# Reading a nanobody interface with YbaQ, side chain by side chain

Our target was YbaQ, a putative bacterial HTH-type transcriptional regulator.

Target sequence: MSETDTRVSHPGLILKASFMDPLGISINRLARLIHVPPNRISAIVNGKRAITADTALRLERFFGIAAKNWMHLQADYDLDVERRESWLKIAASITPGNKKA

Starting nanobody sequence: QVQLVQSGGGLVQAGGSLRLSCAASVRLSSLGEMGWYRQAPGKQRELVADIFIASFTYYADSGKGRFTISRDNAKNTVYLQMNRLKPEDTAVYYCHARVLFDADAEAWGQGTQVTVSS

In silico complex, binder last:
Amino acid sequence: MSETDTRVSHPGLILKASFMDPLGISINRLARLIHVPPNRISAIVNGKRAITADTALRLERFFGIAAKNWMHLQADYDLDVERRESWLKIAASITPGNKKA
Amino acid sequence: QVQLVQSGGGLVQAGGSLRLSCAASVRLSSLGEMGWYRQAPGKQRELVADIFIASFTYYADSGKGRFTISRDNAKNTVYLQMNRLKPEDTAVYYCHARVLFDADAEAWGQGTQVTVSS
């Protein structure tokens, strides 16, 4: 197993690469089909906007992919980013609970 | 009406391996996702692994690094390879699928028991 690139992909890249592209569905078409602004889909597939529960339910209704899967992918991404950006500062500033005051 | 027929499973010693199979009655390209859930006695059914139409995979933490999901489109079959099995992996494993473009159409396999003895 390779660990040289352990970054978690933004779920929007998965939406584009694993669903939209193989099925030939454009940003504008998906936005119309699930009744959201095209800018929302554009921002999601470019990794600039999170998939919210509302979007996940709309994606479930259209694609038949459980909304919970989108939410899990988003949570994994959010934790990966925050760990990379903040863990050293968080760990330095907070005493582990097993060390009594 | 999608039908999922499971095979594999059984009794294995801790540290051992099993391979579960799930054959679909339709082409896998008709399914948006396919994967496995498991349910131990007294617990809620939980996701184990999922595979999507472009072979993107997702693994729950419980099996990450030990379990591998894959598919064979020619056989309309998805596999779960489970390695380094632990007693806590003991459960009934259910294959699950959802039909692409039809959120109301999901299918479950019949379930197969996996028992990991210490």

Every structure and binding outcome here was computed, and none was measured.

## CDR3 and the target's Phe62 and Phe63

We began with F101D, in the binder's CDR3, counting residues sequentially along each chain. Phe101 had rested against the target's Leu23, Phe62 and Phe63, with a backbone-to-backbone hydrogen bond to Phe63. For F101D, predicted binding was lower than for the parent sequence, meaning the best design so far. No reliable pose emerged. A small, charged aspartate probably could not replace a ring among such oily neighbors.

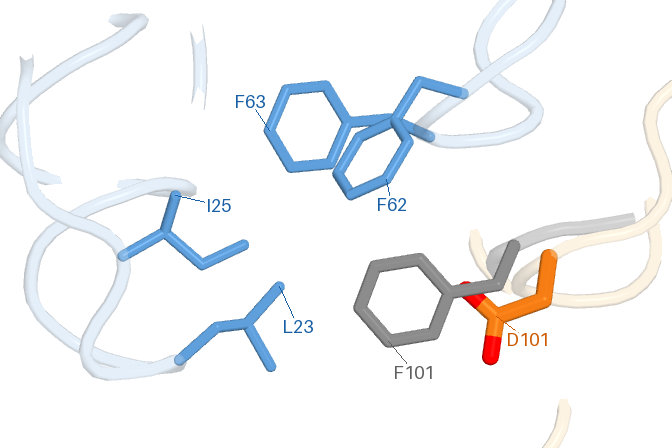
F101D is shown near the target's Leu23, Phe62 and Phe63, with the old side chain in gray, the new one in orange and target residues in blue. Only one of the repeated predictions is pictured each time, with dashes for its possible hydrogen bonds; some don't hold up in repeat predictions, and the text doesn't count them.

Next door, D102N changed a binder aspartate that only grazed the target's Phe63 and Gly64. Where this substitution was made, predicted affinity was essentially preserved. Asparagine grazed the same pair, suggesting that the charge mattered little. We kept the parent sequence.

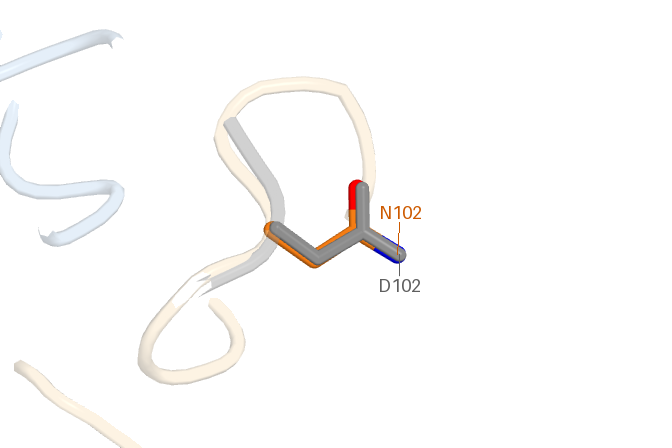
D102N is shown, with no target residue close enough to draw.

Then came F101H with A103W, replacing the binder's ring beside Leu23, Phe62 and Phe63, and an alanine that touched the target's Glu60. Once both were introduced, the nanobody became a weaker binder in the prediction, with no convincing pose. Histidine may have been too polar, or tryptophan too bulky, but we could not separate the two.

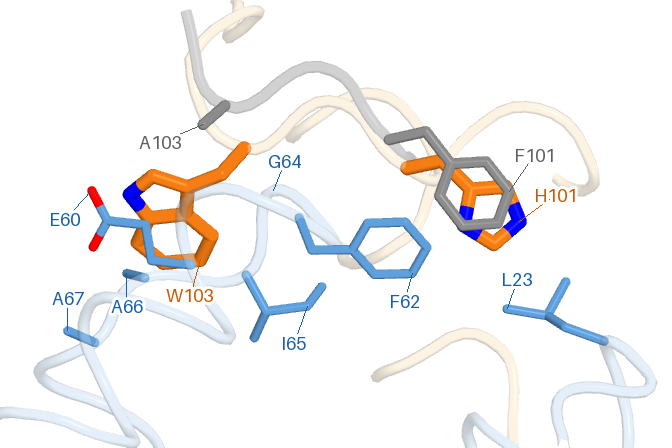
The F101H and A103W variant is laid onto the earlier design's pose, near the target's Leu23, Glu60 and Phe62.

The next candidate, F101Y with A103D, changed the same two residues, with their hydrophobic and Glu60 contacts. This variant looked, computationally, like a worse binder than the parent sequence, and its placement was uncertain. Tyrosine brought a hydroxyl to a nonpolar patch, while aspartate brought negative charge toward the target's Glu60. Either could have been responsible.

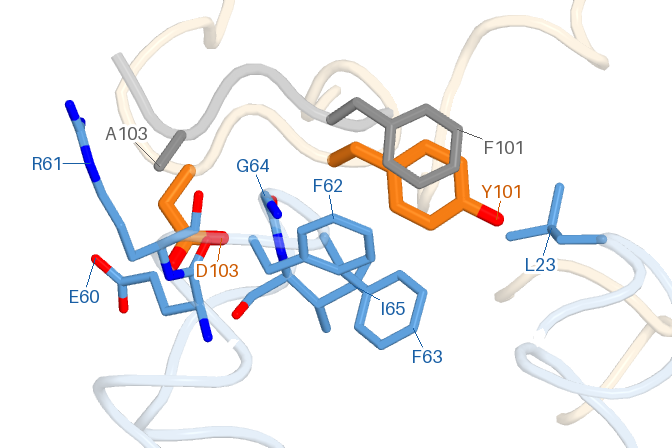
The F101Y and A103D variant is laid onto the earlier design's pose, near the target's Leu23, Glu60, Arg61 and Phe63.

## CDR2 and the helical surface around the target's Phe19

Let us turn to CDR2 and A54I. The binder's Ala54 had sat against the target's Ser18. Adding A54I was expected to make binding weaker. The candidate had no dependable pose, perhaps because a branched side chain could not fit where a methyl group had met the helix. The starting sequence remained the parent.

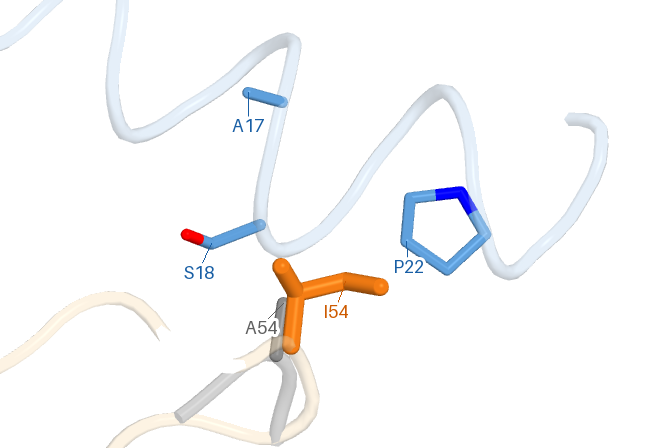
A54I is shown beside the target's Ala17, Ser18 and Pro22.

One residue earlier, I53Y replaced a binder isoleucine that contacted only the target's Leu23. For I53Y, predicted binding was much higher. Tyrosine reached Phe19 and Pro22 as well as Leu23. Its neighbors gained too, with the binder's Phe52 meeting the target's Leu73, and Ala54 meeting the target's Pro22. A broad, flat ring plausibly covered this hydrophobic surface more fully, and proline is a good partner for aromatic rings. This candidate became the parent sequence.

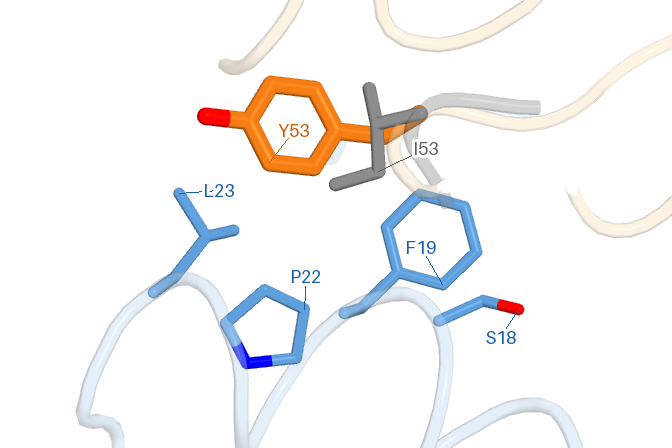
I53Y is shown beside the target's Ser18, Phe19, Pro22 and Leu23.

We then saw Y53W together with G32L. The binder's Tyr53 had covered Phe19, Pro22 and Leu23, while Gly32 in CDR1 had brushed the target's Phe19 and Ile65. Where both were made, predicted affinity fell sharply, and no trustworthy pose remained. Both substitutions added bulk near the target's Phe19, so crowding was a reasonable guess, though neither could be blamed individually.

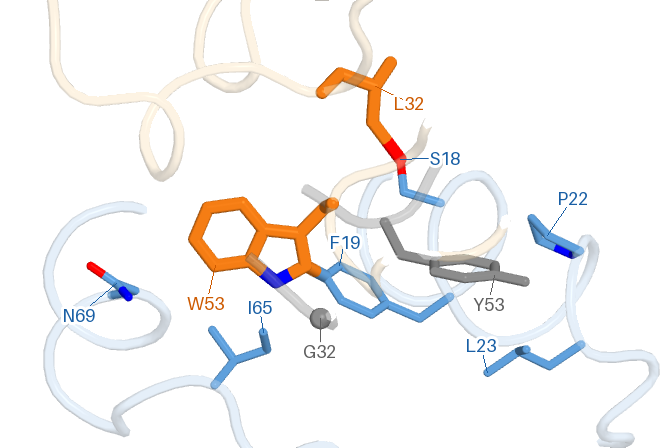
Y53W and G32L are shown near the target's Phe19, Pro22, Leu23 and Ile65.

Another candidate paired Y53I with V99I, exchanging that same tyrosine and a CDR3 valine that lay at the fringe of the target's Phe63 and Gly64. Once these were introduced, the nanobody was predicted to be a far weaker binder. Ile53 reached only Leu23. The binder's Phe52 lost the target's Ile14 and Leu73, and Ala54 lost Pro22. Ile99 made the same marginal contacts as valine. Since I53Y had been tested alone, losing the ring was the likelier explanation.

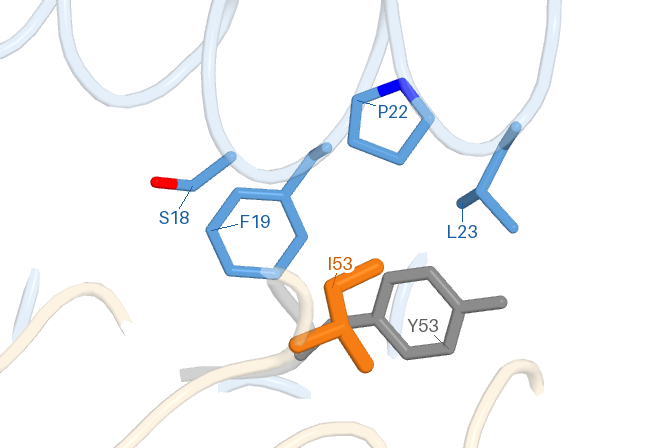
Y53I is shown beside the target's Ser18, Phe19, Pro22 and Leu23.

## The target's Asn69 and its surroundings

Consider D50E with L100V. The binder's Asp50 had hydrogen-bonded to the target's Asn69, and Leu100 had leaned on the target's Leu23. This variant looked like a much worse binder than the parent sequence in the modelling, and could not be placed with confidence. Both changes preserved chemistry while altering reach. Glutamate may have overshot its partner, or valine may have fallen short. Tyr53 remained the only substitution carried forward.

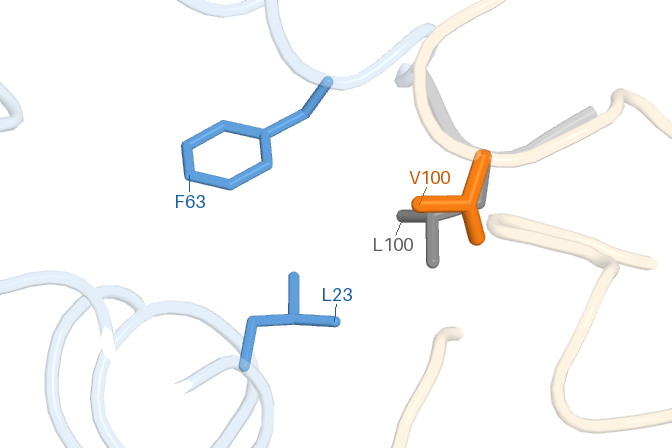
L100V is shown near the target's Leu23 and Phe63.

Next were S55G and Y58M, both in CDR2. Ser55 had no lasting contact with the target, whereas Tyr58 lay against the target's Leu73 and Asp76 and hydrogen-bonded to Asp76. Adding the pair was expected to make binding tighter. Met58 gave up that bond and settled along the target's Asn69, His72 and Leu73, while Gly55 stayed out of contact. The binder's Phe52 also gained the target's Ile65, and Phe56 gained Leu73. Flexible methionine may have fitted the helix better, or glycine may have eased the loop's turn. Both entered the parent sequence, with the credit undivided.

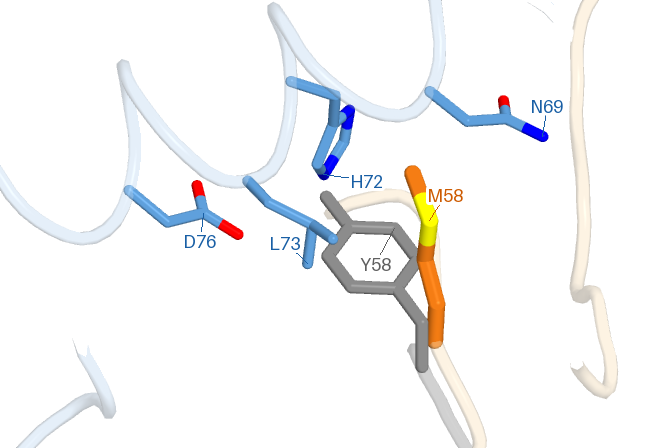
Y58M is shown beside the target's Asn69, His72, Leu73 and Asp76.

The following candidate combined Y53I and M58Y. The binder's Tyr53 had spanned Phe19, Pro22 and Leu23, and Met58 had lined Asn69, His72 and Leu73. For this pair, predicted binding was far lower. Ile53 touched only Phe19. Tyr58 contacted the target's His72, Leu73 and Asp76 and recovered its hydrogen bond, but that did not rescue the candidate. The result fitted the earlier preference for Tyr53, and left the share of position 58 unresolved.

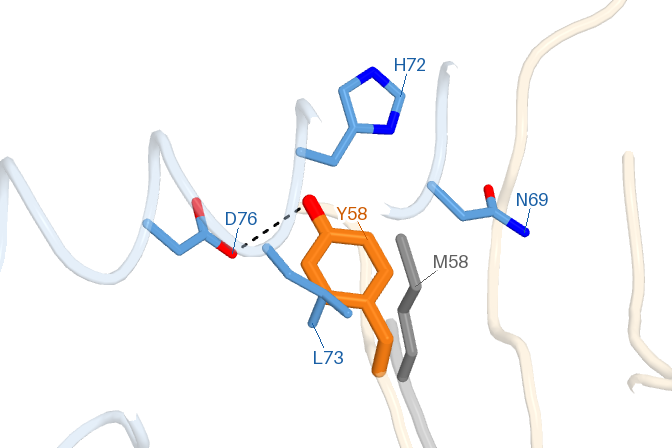
M58Y is shown beside the target's Asn69, His72, Leu73 and Asp76.

## The target's loop from Gly64 to Ala66

Now take G32S, at the CDR1 glycine that had only skimmed the target's Phe19 and Ile65. Where G32S was made, predicted affinity climbed. Serine hydrogen-bonded to the backbone of the target's Gly64 and nestled against Gly64 and Ile65, while the binder's Phe52 picked up the target's Ser18. A small hydroxyl-bearing side chain apparently reached the loop without crowding it, as leucine might have done in the earlier pair. Ser32 joined the parent sequence.

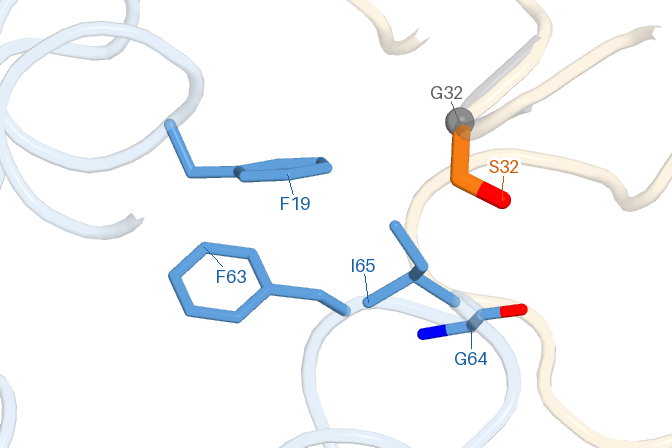
G32S is shown near the target's Phe19, Phe63, Gly64 and Ile65.

Beside this loop, F101Q replaced the binder's ring against the target's Leu23, Phe62 and Phe63, at the residue whose backbone bonded to Phe63. Once F101Q was introduced, the nanobody became a weaker binder in the prediction. Glutamine kept the backbone hydrogen bond but lost the packing. That distinction was useful, because it suggested that the ring contributed something the backbone alone could not supply.

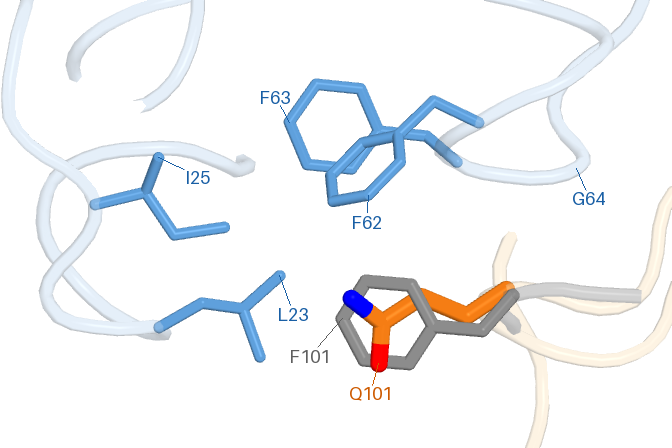
F101Q is shown near the target's Leu23, Phe62, Phe63 and Gly64.

D102E lengthened the binder aspartate that had made glancing contact with the target's Phe63 and Gly64. This variant looked like neither a better nor a worse binder than the parent sequence, as modelled. Glutamate stayed just as peripheral, so the extra reach apparently found nothing useful. We retained aspartate.

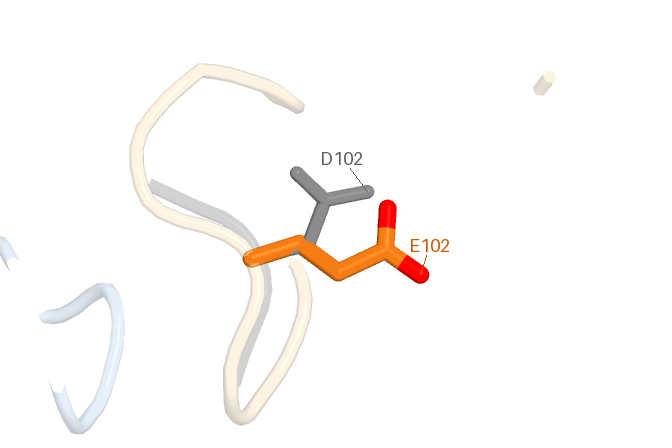
D102E is shown, with no target residue near enough to appear.

Back in CDR1, E33Y replaced a glutamate that lay against the target's Ile65 and hydrogen-bonded to both Asn69 and the backbone of Ala66. Adding E33Y was expected to make binding much weaker. Tyrosine kept the Ile65 contact but made neither bond. The binder's Arg98 lost Ile65 and gained a salt bridge to the target's Glu60, which evidently did not compensate. This site seemed to need the carboxylate's hydrogen bonds more than extra hydrophobic surface, so Glu33 stayed.

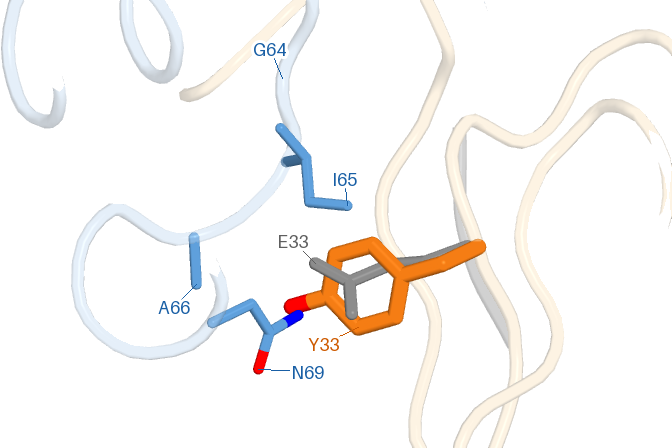
E33Y is shown beside the target's Gly64, Ile65, Ala66 and Asn69.

## The target's Ile14 and Leu73, and the edge of CDR3

F56E changed the CDR2 phenylalanine that had bridged the target's Ile14 and Leu73. For F56E, predicted binding was much lower. The pose shifted, and glutamate merely brushed the target's Ala17. The binder's Ser32 lost its packing against Ile65, and Phe52 lost the target's Ser18 and Ile65. Replacing a hydrophobic anchor with a charge seemed to unsettle contacts well beyond the substituted residue.

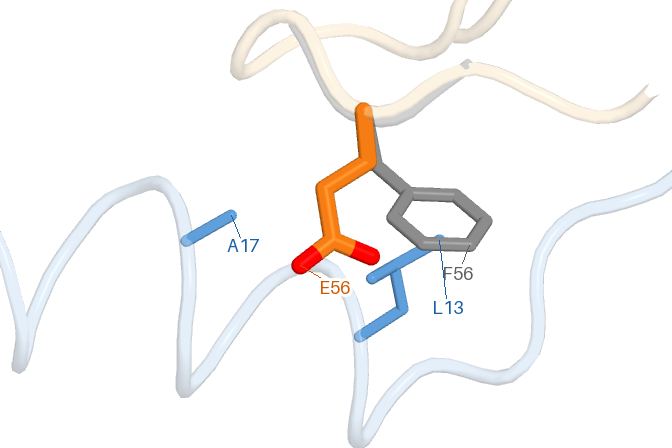
F56E is shown with the old binder laid onto the new pose, near the target's Leu13 and Ala17.

F56K put the opposite charge in place of that ring between Ile14 and Leu73. Where F56K was made, predicted affinity dropped steeply. Lysine still touched the target's Ile14, perhaps through its hydrocarbon stem, but lost Leu73, and the binder's Phe52 again lost Ser18. With both charges faring poorly, the common cause was probably the missing hydrophobic ring. Phe56 was kept.

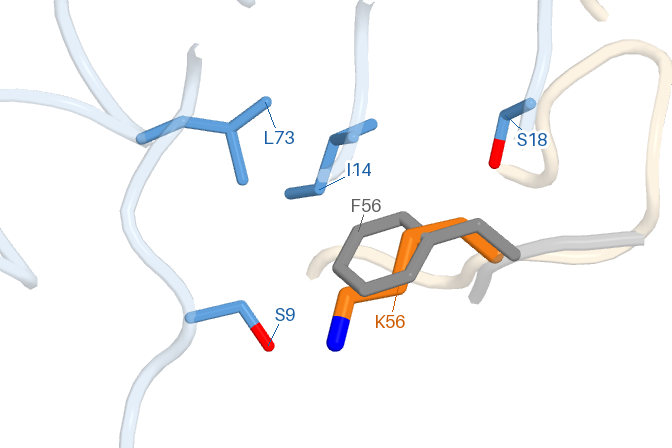
F56K is shown near the target's Ser9, Ile14, Ser18 and Leu73.

In CDR3, D102S shortened the aspartate at the margin of the target's Phe63 and Gly64. Once it was introduced, the nanobody was predicted to be neither a tighter nor a weaker binder. Serine faintly touched those residues and the target's Phe62. Like asparagine and glutamate, it seemed too peripheral to matter, and the parent sequence stood.

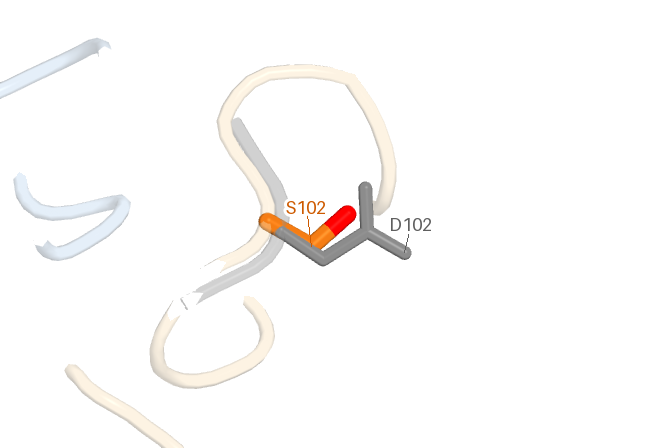
D102S is shown, with no target residue within drawing range.

## What the predictions favored

The best design overall carried G32S, I53Y, S55G and Y58M. It was predicted to bind far better than the starting nanobody, with a confidently modelled interface.

Final sequence: QVQLVQSGGGLVQAGGSLRLSCAASVRLSSLSEMGWYRQAPGKQRELVADIFYAGFTMYADSGKGRFTISRDNAKNTVYLQMNRLKPEDTAVYYCHARVLFDADAEAWGQGTQVTVSS

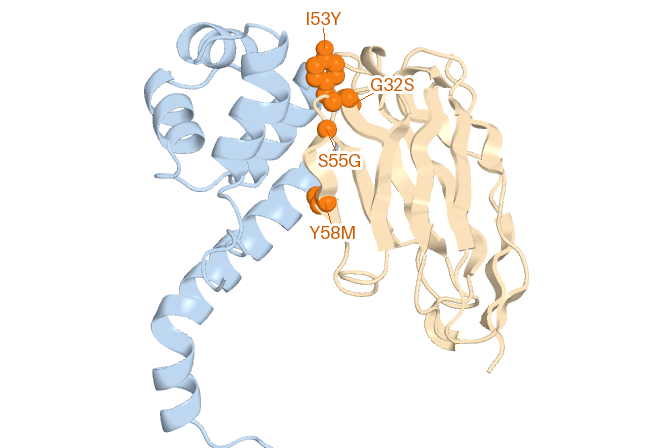
The whole final complex is shown with the target in pale blue, the binder in pale orange and side chains that differ from the start as orange spheres.

So what did YbaQ want? The predictions favored aromatic side chains on its hydrophobic helical surfaces: the binder's Tyr53 across the target's Phe19, Pro22 and Leu23, Phe56 between Ile14 and Leu73, and Phe101 against Leu23, Phe62 and Phe63. Beside the target's loop, they favored polar groups of suitable reach, with the binder's Ser32 bonding to the Gly64 backbone and Glu33 to Asn69 and the Ala66 backbone. Met58 and Gly55 were favored as a pair.

Other binder residues supported the modelled interface without being tested alone. Phe52 made broad contacts, Asp50 bonded to the target's Asn69, Arg98 lay along the target's loop, Leu100 met Phe19 and Leu23, and Asp104 formed a salt bridge with the target's Arg61. Binder position 102 tolerated every polar replacement tried.

The predictions argued against charge at binder position 56, charged or polar replacements for Phe101, branched bulk at 54, a return to isoleucine at 53, and trading the hydrogen bonds of Glu33 for a ring.